# Tuning a nanobody against an iron-molybdenum cofactor biosynthesis protein

The target was a dinitrogenase iron-molybdenum cofactor biosynthesis protein from Desulfurobacteriaceae, or possibly one domain of it.

Target sequence: MKVAVPILDTEVQGKKLVNAHFGKSNYFAIVDIATEKLEVVKNPGLHLERGRGMLIADMFSEKNVKAVLVKEMGPGSFDKIRNILGIKVYLIPPQVKFLDDAIKKFKKGELEELLEPNEDRH

The site was mostly helical, with loop residues alongside, and the binder was a nanobody.

Starting design: EVQLVESGGGLVQPGGSLTLSCAASGFTFSTYVMAWYRQAPGKKRELVAFILSDGREGYMDSVKGRFTISRDNAKNSVYLQMNSLRAEDTAVYYCAALDREEYSVSWGQGTLVTVSS

A model of the two together, with the target as the first chain:
Amino acid sequence: MKVAVPILDTEVQGKKLVNAHFGKSNYFAIVDIATEKLEVVKNPGLHLERGRGMLIADMFSEKNVKAVLVKEMGPGSFDKIRNILGIKVYLIPPQVKFLDDAIKKFKKGELEELLEPNEDRH
Amino acid sequence: EVQLVESGGGLVQPGGSLTLSCAASGFTFSTYVMAWYRQAPGKKRELVAFILSDGREGYMDSVKGRFTISRDNAKNSVYLQMNSLRAEDTAVYYCAALDREEYSVSWGQGTLVTVSS
């Protein structure tokens, strides 16, 4: 099972940080939950005015992503990812900063599923 | 040199049907996300339907059940079957190709669809 998380460019002490922003994140971490292998991919929609959510969704589909962990997701991306592709969206609590901690909470079933979009705060 | 050429637009009565076609060249068609957008006079261009590189498709709410997008990778073509047409479907329809690898969008020149009694 593969899980996607938006991540920041920078690390703290070699650890990857969750990006609060989904659609404008420079990178996504794709984590295979079973093997714990990590792939970092560039956001294919980063510089697009229109179609950003479509390219992100297409990339997630191609990578066989089954869940996305976010702090926020806008309506356009949520529609494509959750409603059309059936990729479940989970909410990362505000106090969780590190990718590893978000993944641990997901594996323990401690993240709430986001059932409708929340706003992108850019 | 991505080139997209739309065809199939025209005048149709309410309740009628029309098929739009978009012929693509100058790129590896099978790896692109293809979409139809439309723009009515005085309105923003809006997404109508899309089809991902793996063939999964999505629609705006107002056209669900009436419009069907499809692609034929062997012919480098994307289609929009429009059924049960309404006056509010009147617009210029644009084919779009979205490149996941180059992070760009290419547009066709548009084809006019007029739904009128």

The target's helices offered hydrophobic M54, L55, M59, I84 and L85 beside acidic D58 and E62, while P44, L48, R50 and G51 lay in loops. Numbering runs sequentially along each chain rather than following an antibody scheme, and residues below belong to the binder unless marked as the target's. Every structure and outcome here is a computed prediction, and none was checked by experiment.

## Trial 1: D54→N and D99→S

With D54→N in CDR2 and D99→S in CDR3, predicted affinity was much higher than at the start. Position 54 kept its hydrogen bond to target S61, and position 99 still only grazed target L55, so the contacts did not explain the gain. Shedding two negative charges may have eased the approach to an acidic helix. This became the best design so far.

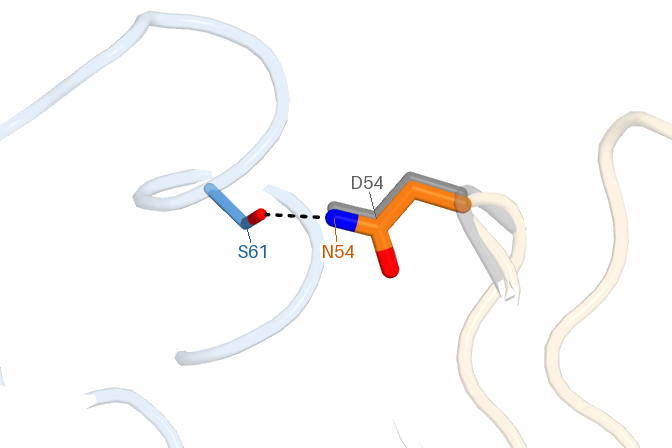
D54→N beside target S61, with the old side chain in gray, the new one in orange and the target in blue. The close-ups each come from a single predicted structure, whose polar contacts are dashed; the discussion ignores those that don't recur across predictions.

## Trial 2: G58→R and Y103→W

Pairing G58→R in CDR2 with Y103→W in CDR3 sent computed binding sharply down. R58 gained a salt bridge to target D79, and W103 lay against target K42 and P44 as tyrosine had. However, A35 and Y37 lost target M54, and V33 lost target L55, which may have outweighed the new bridge.

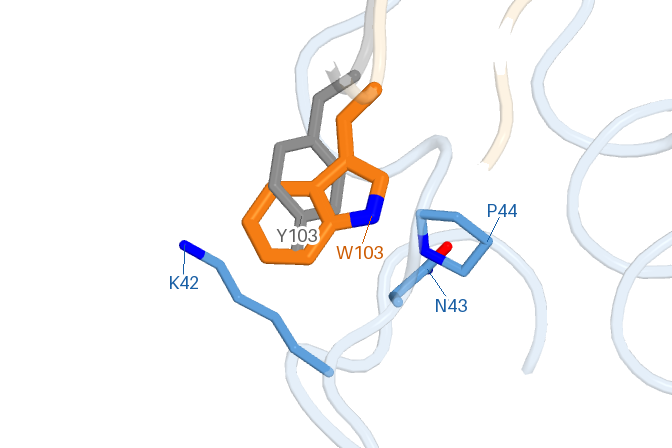
Y103→W with target K42, N43 and P44.

## Trial 3: E57→T

The CDR2 substitution E57→T left predicted affinity about the same. Both side chains merely brushed target I84, suggesting a peripheral position, and the change was not kept.

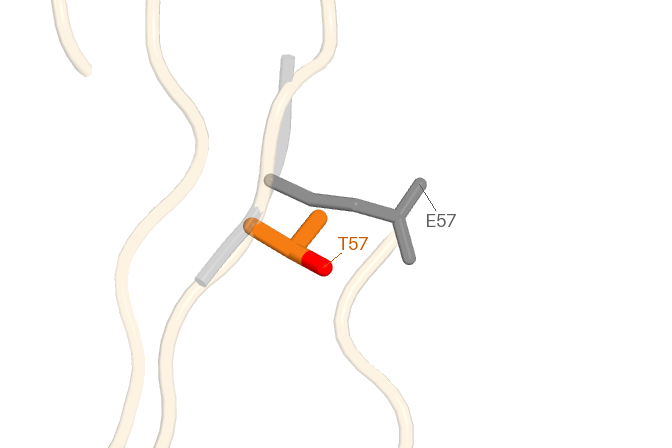
E57→T, with no target residue near enough to draw.

## Trial 4: A35→T and Y103→V

After A35→T in CDR1 and Y103→V, predicted affinity decreased greatly. Alanine had nestled against target M54, whereas threonine hardly touched it, and Y37 lost target R50 and M54. V103 traded target K42 and P44 for target L48. A branched, polar residue may fit poorly at 35, though it was not tested alone.

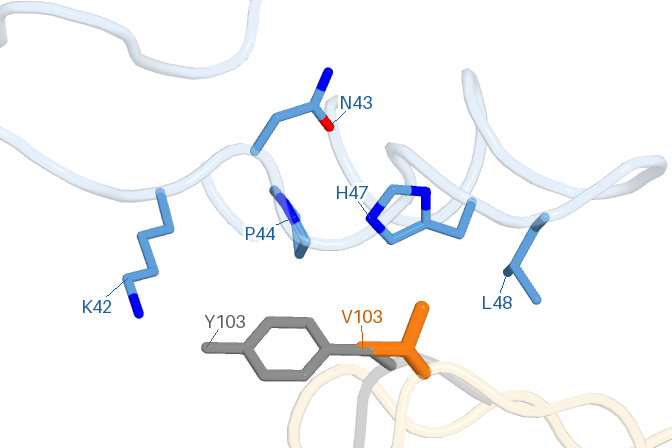
Y103→V among target K42, P44, H47 and L48.

## Trial 5: V33→R and R56→Y

V33→R in CDR1 and R56→Y in CDR2 gave much lower predicted affinity. V33 had sat against target M54, L55 and D58, and R56 against target L85. The variant could not be placed reliably, so its contacts were unknown. Arginine may have been too long for valine's largely hydrophobic niche.

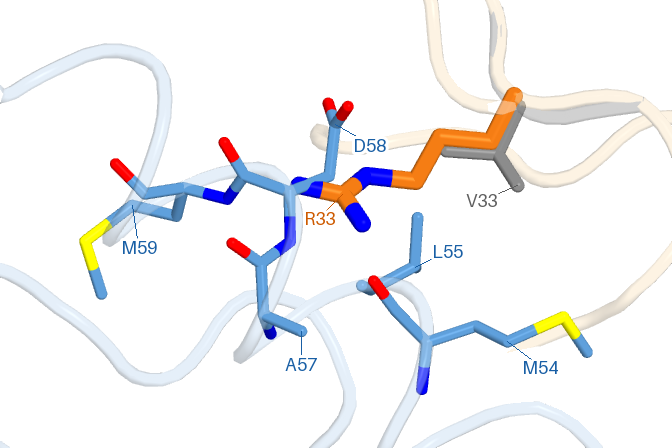
V33→R laid onto the earlier design's pose, with target M54, L55 and D58.

## Trial 6: R100→A and Y103→A

Computed binding went down when CDR3 took R100→A and Y103→A. R100 had formed a salt bridge with target D58 and stretched across target P44, M59 and E62. Of these, alanine kept only the proline. A103 just skimmed the target loop. The missing salt bridge was a plausible cost, but the two effects could not be separated.

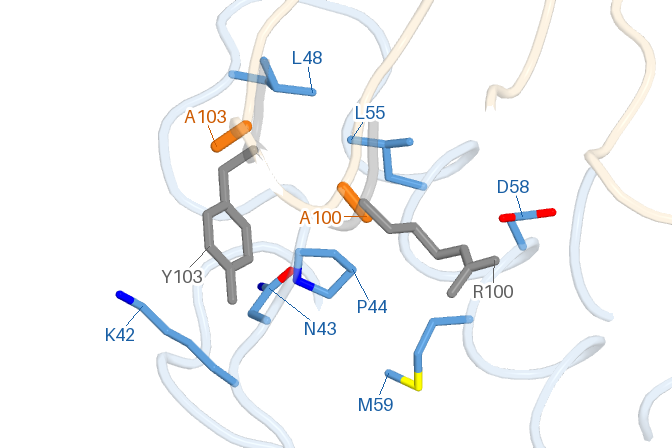
R100→A and Y103→A with target K42, P44, D58 and M59.

## Trial 7: L98→H and R100→Y

The CDR3 substitutions L98→H and R100→Y made predicted affinity much lower. L98 had covered target G51, M54 and L55, and no dependable binding geometry emerged for the variant. A polar ring on that hydrophobic patch, the loss of the charge facing target D58, or both could have been responsible.

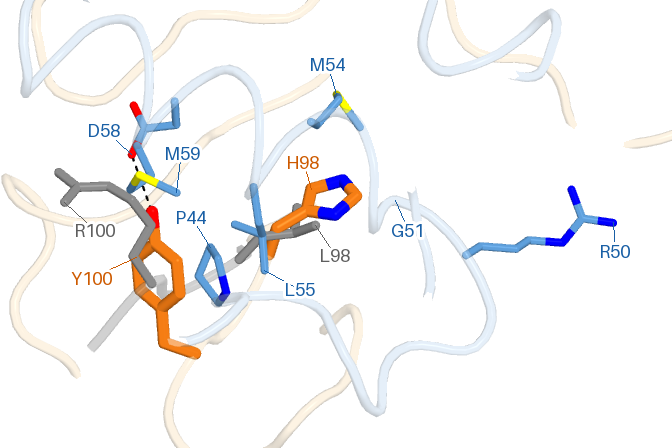
L98→H and R100→Y with target G51, M54, L55 and D58.

## Trial 8: A35→I and R56→W

With A35→I and R56→W, computed binding went down steeply. The old residues had touched target M54 and L85 respectively, while the variant's placement was too uncertain to read. Isoleucine may have crowded a space suited to alanine, in line with the earlier threonine variant, but tryptophan could also have contributed.

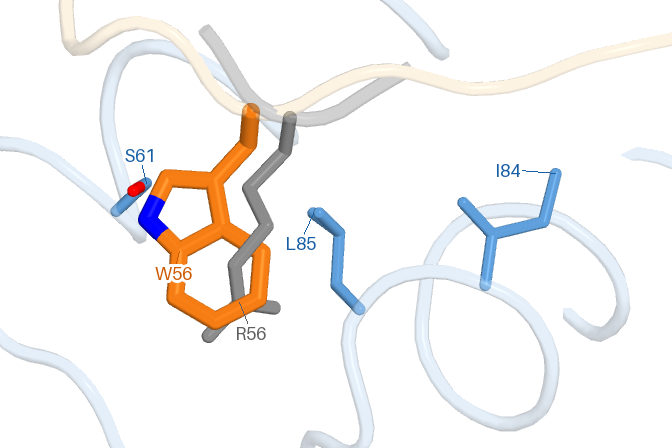
R56→W near target S61, I84 and L85.

## Trial 9: L98→V and R100→D

Combining L98→V with R100→D decreased predicted affinity greatly. There was no trustworthy model of the new contacts. Valine has less reach than the leucine that had met target L55, and aspartate would presumably repel target D58, which arginine had attracted.

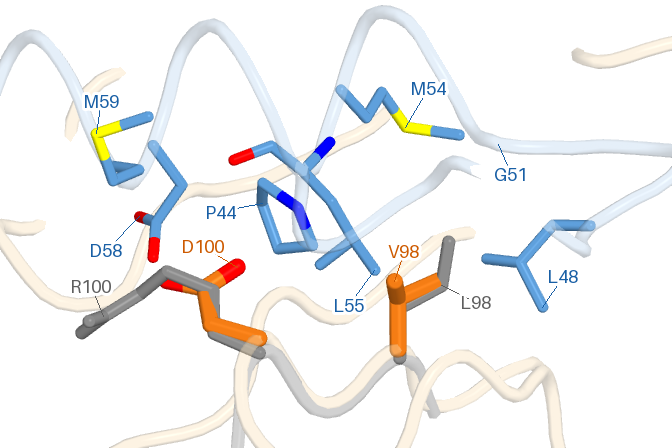
L98→V and R100→D laid onto the earlier design's pose, with target M54, L55 and D58.

## Trial 10: F50→L and L98→Q

For F50→L in CDR2 together with L98→Q, predicted affinity was far lower. F50 had spanned target M54, K80 and I84, whereas leucine met target I84 and L85. Q98 kept only target L55. The nanobody shifted, and CDR3 picked up contacts with target H47. Positions 35, 50 and 98 all let go of target M54, suggesting that this methionine helped anchor the complex.

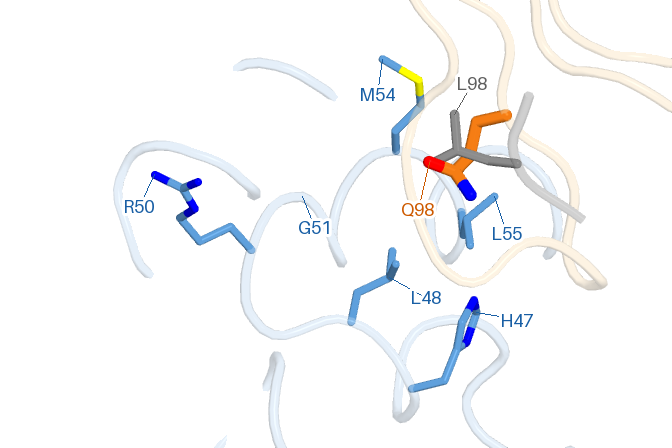
L98→Q with target H47, G51, M54 and L55.

## Trial 11: R100→G and Y103→W

R100→G and Y103→W lowered predicted affinity. Glycine gave up the salt bridge to target D58 and scarcely reached target P44 and L55. Tryptophan rested on target H47 in place of target K42 and P44. Framework R45 also came near target R50, a possible source of repulsion.

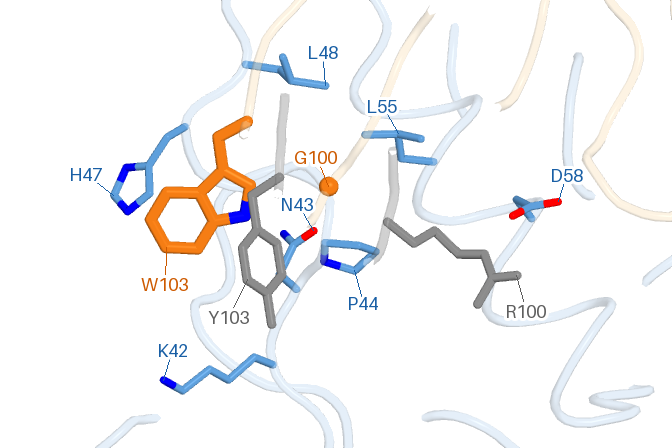
R100→G and Y103→W with target P44, H47, L55 and D58.

## Trial 12: N54→Y and R100→E

When N54→Y accompanied R100→E, computed binding went far down. N54 had hydrogen-bonded to target S61, and R100 had paired with target D58. The new complex could not be modelled with confidence, but glutamate, like aspartate before it, probably suited the acidic helix poorly.

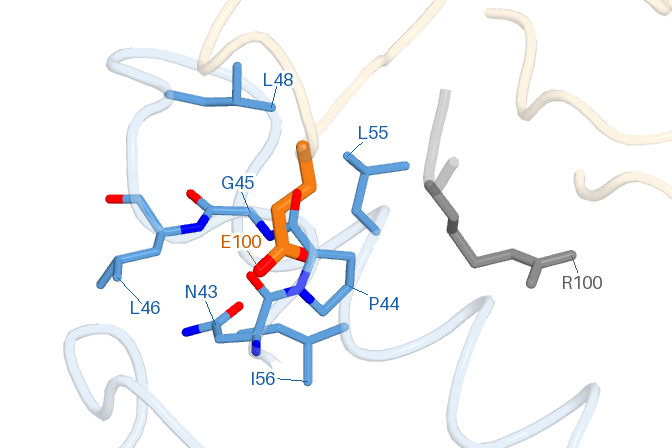
R100→E laid onto the earlier design's pose, with target P44, L48 and L55.

## Trial 13: V33→Q and F50→I

V33→Q and F50→I brought a large decrease in predicted affinity. Both original residues had pressed against target M54, and the variant had no convincing bound arrangement. Adding polarity at 33 and removing the ring at 50 may have disrupted the hydrophobic cover over that methionine.

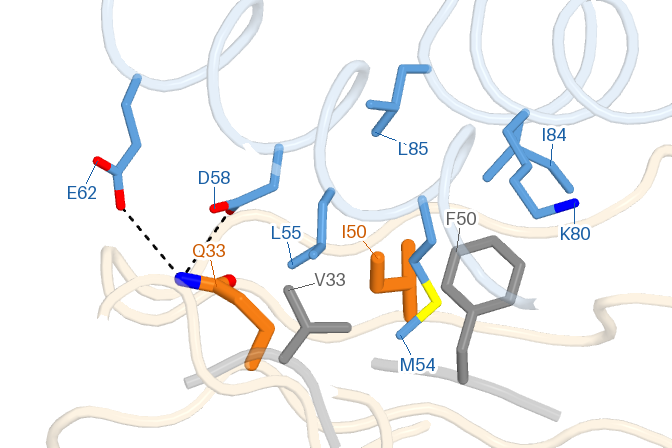
V33→Q and F50→I with target M54, L55, K80 and I84.

## Trial 14: Y103→V

On its own, Y103→V decreased predicted affinity. Valine touched target P44, G45 and L48 but lost target K42, while Y37, F50 and R100 lost target R50, K80 and E62 respectively. This loop may prefer a side chain with a hydroxyl to a purely hydrophobic one. The larger drop in trial 4 suggested that A35→T had carried a cost of its own.

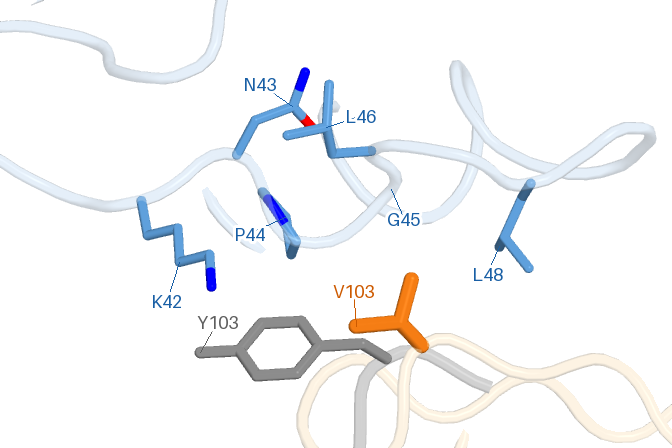
Y103→V with target K42, P44, G45 and L48.

## Trial 15: S53→T and Y103→S

With S53→T in CDR2 and Y103→S, computed binding went up. T53 preserved serine's backbone and side-chain hydrogen bonds to target D58 and added packing against it, plausibly through its extra methyl group. S103 exchanged tyrosine's packing for a hydrogen bond to the backbone of target P44. Either could have helped, and both joined the best design so far.

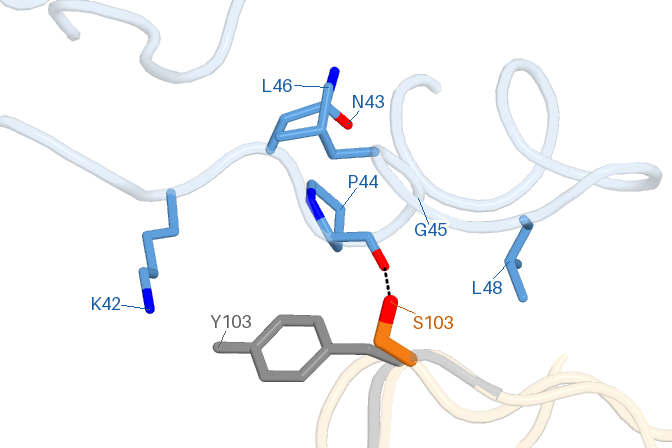
Y103→S with target K42, N43, P44 and G45.

## Trial 16: R56→S

R56→S increased predicted affinity and was carried forward. Arginine had leaned on target L85 and hydrogen-bonded to its backbone, whereas serine made only glancing contact with target I84 and L85. These local contacts did not explain the gain. Elsewhere, R100 recovered a contact with target E62 that it had lost in trial 15, so the smaller residue may have let the binder settle better.

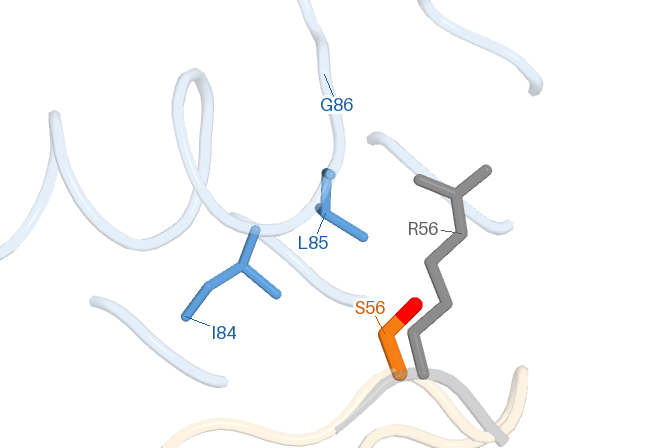
R56→S near target I84, L85 and G86.

## Trial 17: L98→T

After L98→T, predicted affinity was much lower than for the best design so far. Leucine had reached target G51 and L55, but threonine met only the latter. Glycine has no side chain, so covering it probably takes a long hydrophobic partner, a reading that also fit the histidine, valine and glutamine variants.

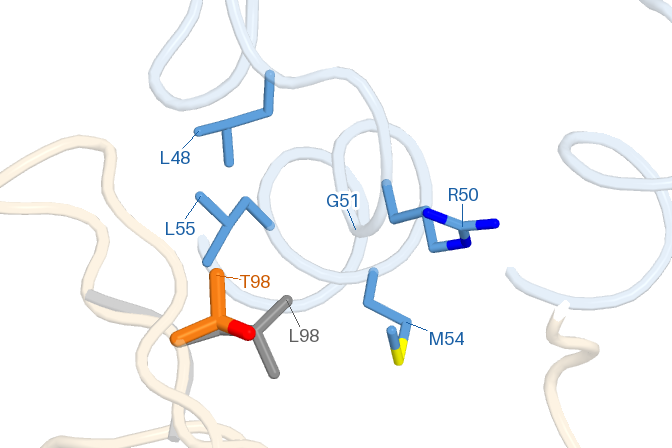
L98→T with target G51, M54 and L55.

## What this target wants from a binder

The best design overall came from trial 16 and carried S53→T, D54→N, R56→S, D99→S and Y103→S. Its interface was modelled with confidence, and its predicted affinity was much higher than the starting design's.

Final design: EVQLVESGGGLVQPGGSLTLSCAASGFTFSTYVMAWYRQAPGKKRELVAFILTNGSEGYMDSVKGRFTISRDNAKNSVYLQMNSLRAEDTAVYYCAALSREESSVSWGQGTLVTVSS

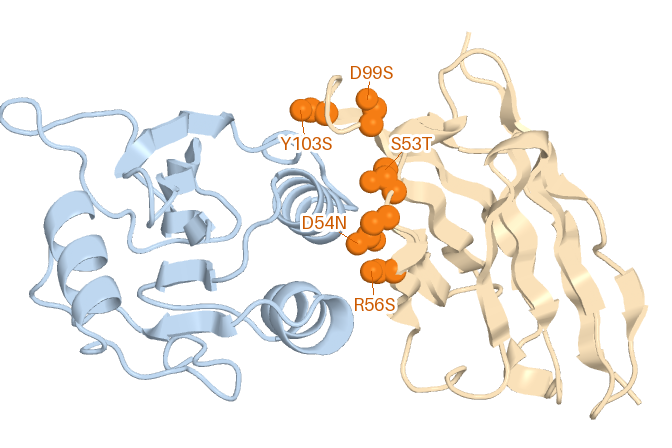
The final complex, with the target in pale blue, the binder in pale orange and side chains that differ from the start as orange spheres.

The predictions favor a closely fitted hydrophobic center: V33, a small A35, L47 and an aromatic F50 around target M54, with L98 over target G51 and L55. The evidence is strongest for L98, the only one of these changed alone. Beside that center, they favor a positive R100 and a hydrogen-bonding T53 at target D58, and a neutral N54 at target S61. Small polar residues suit the edges, with serine at 56, 99 and 103, although only 56 was isolated.

The predictions argue against shortening L98 or making it polar, enlarging A35, and placing valine at 103. On the evidence of paired substitutions, they also disfavor long polar residues at 33, losing the ring at 50, and replacing R100, particularly with an acid facing target D58 and E62.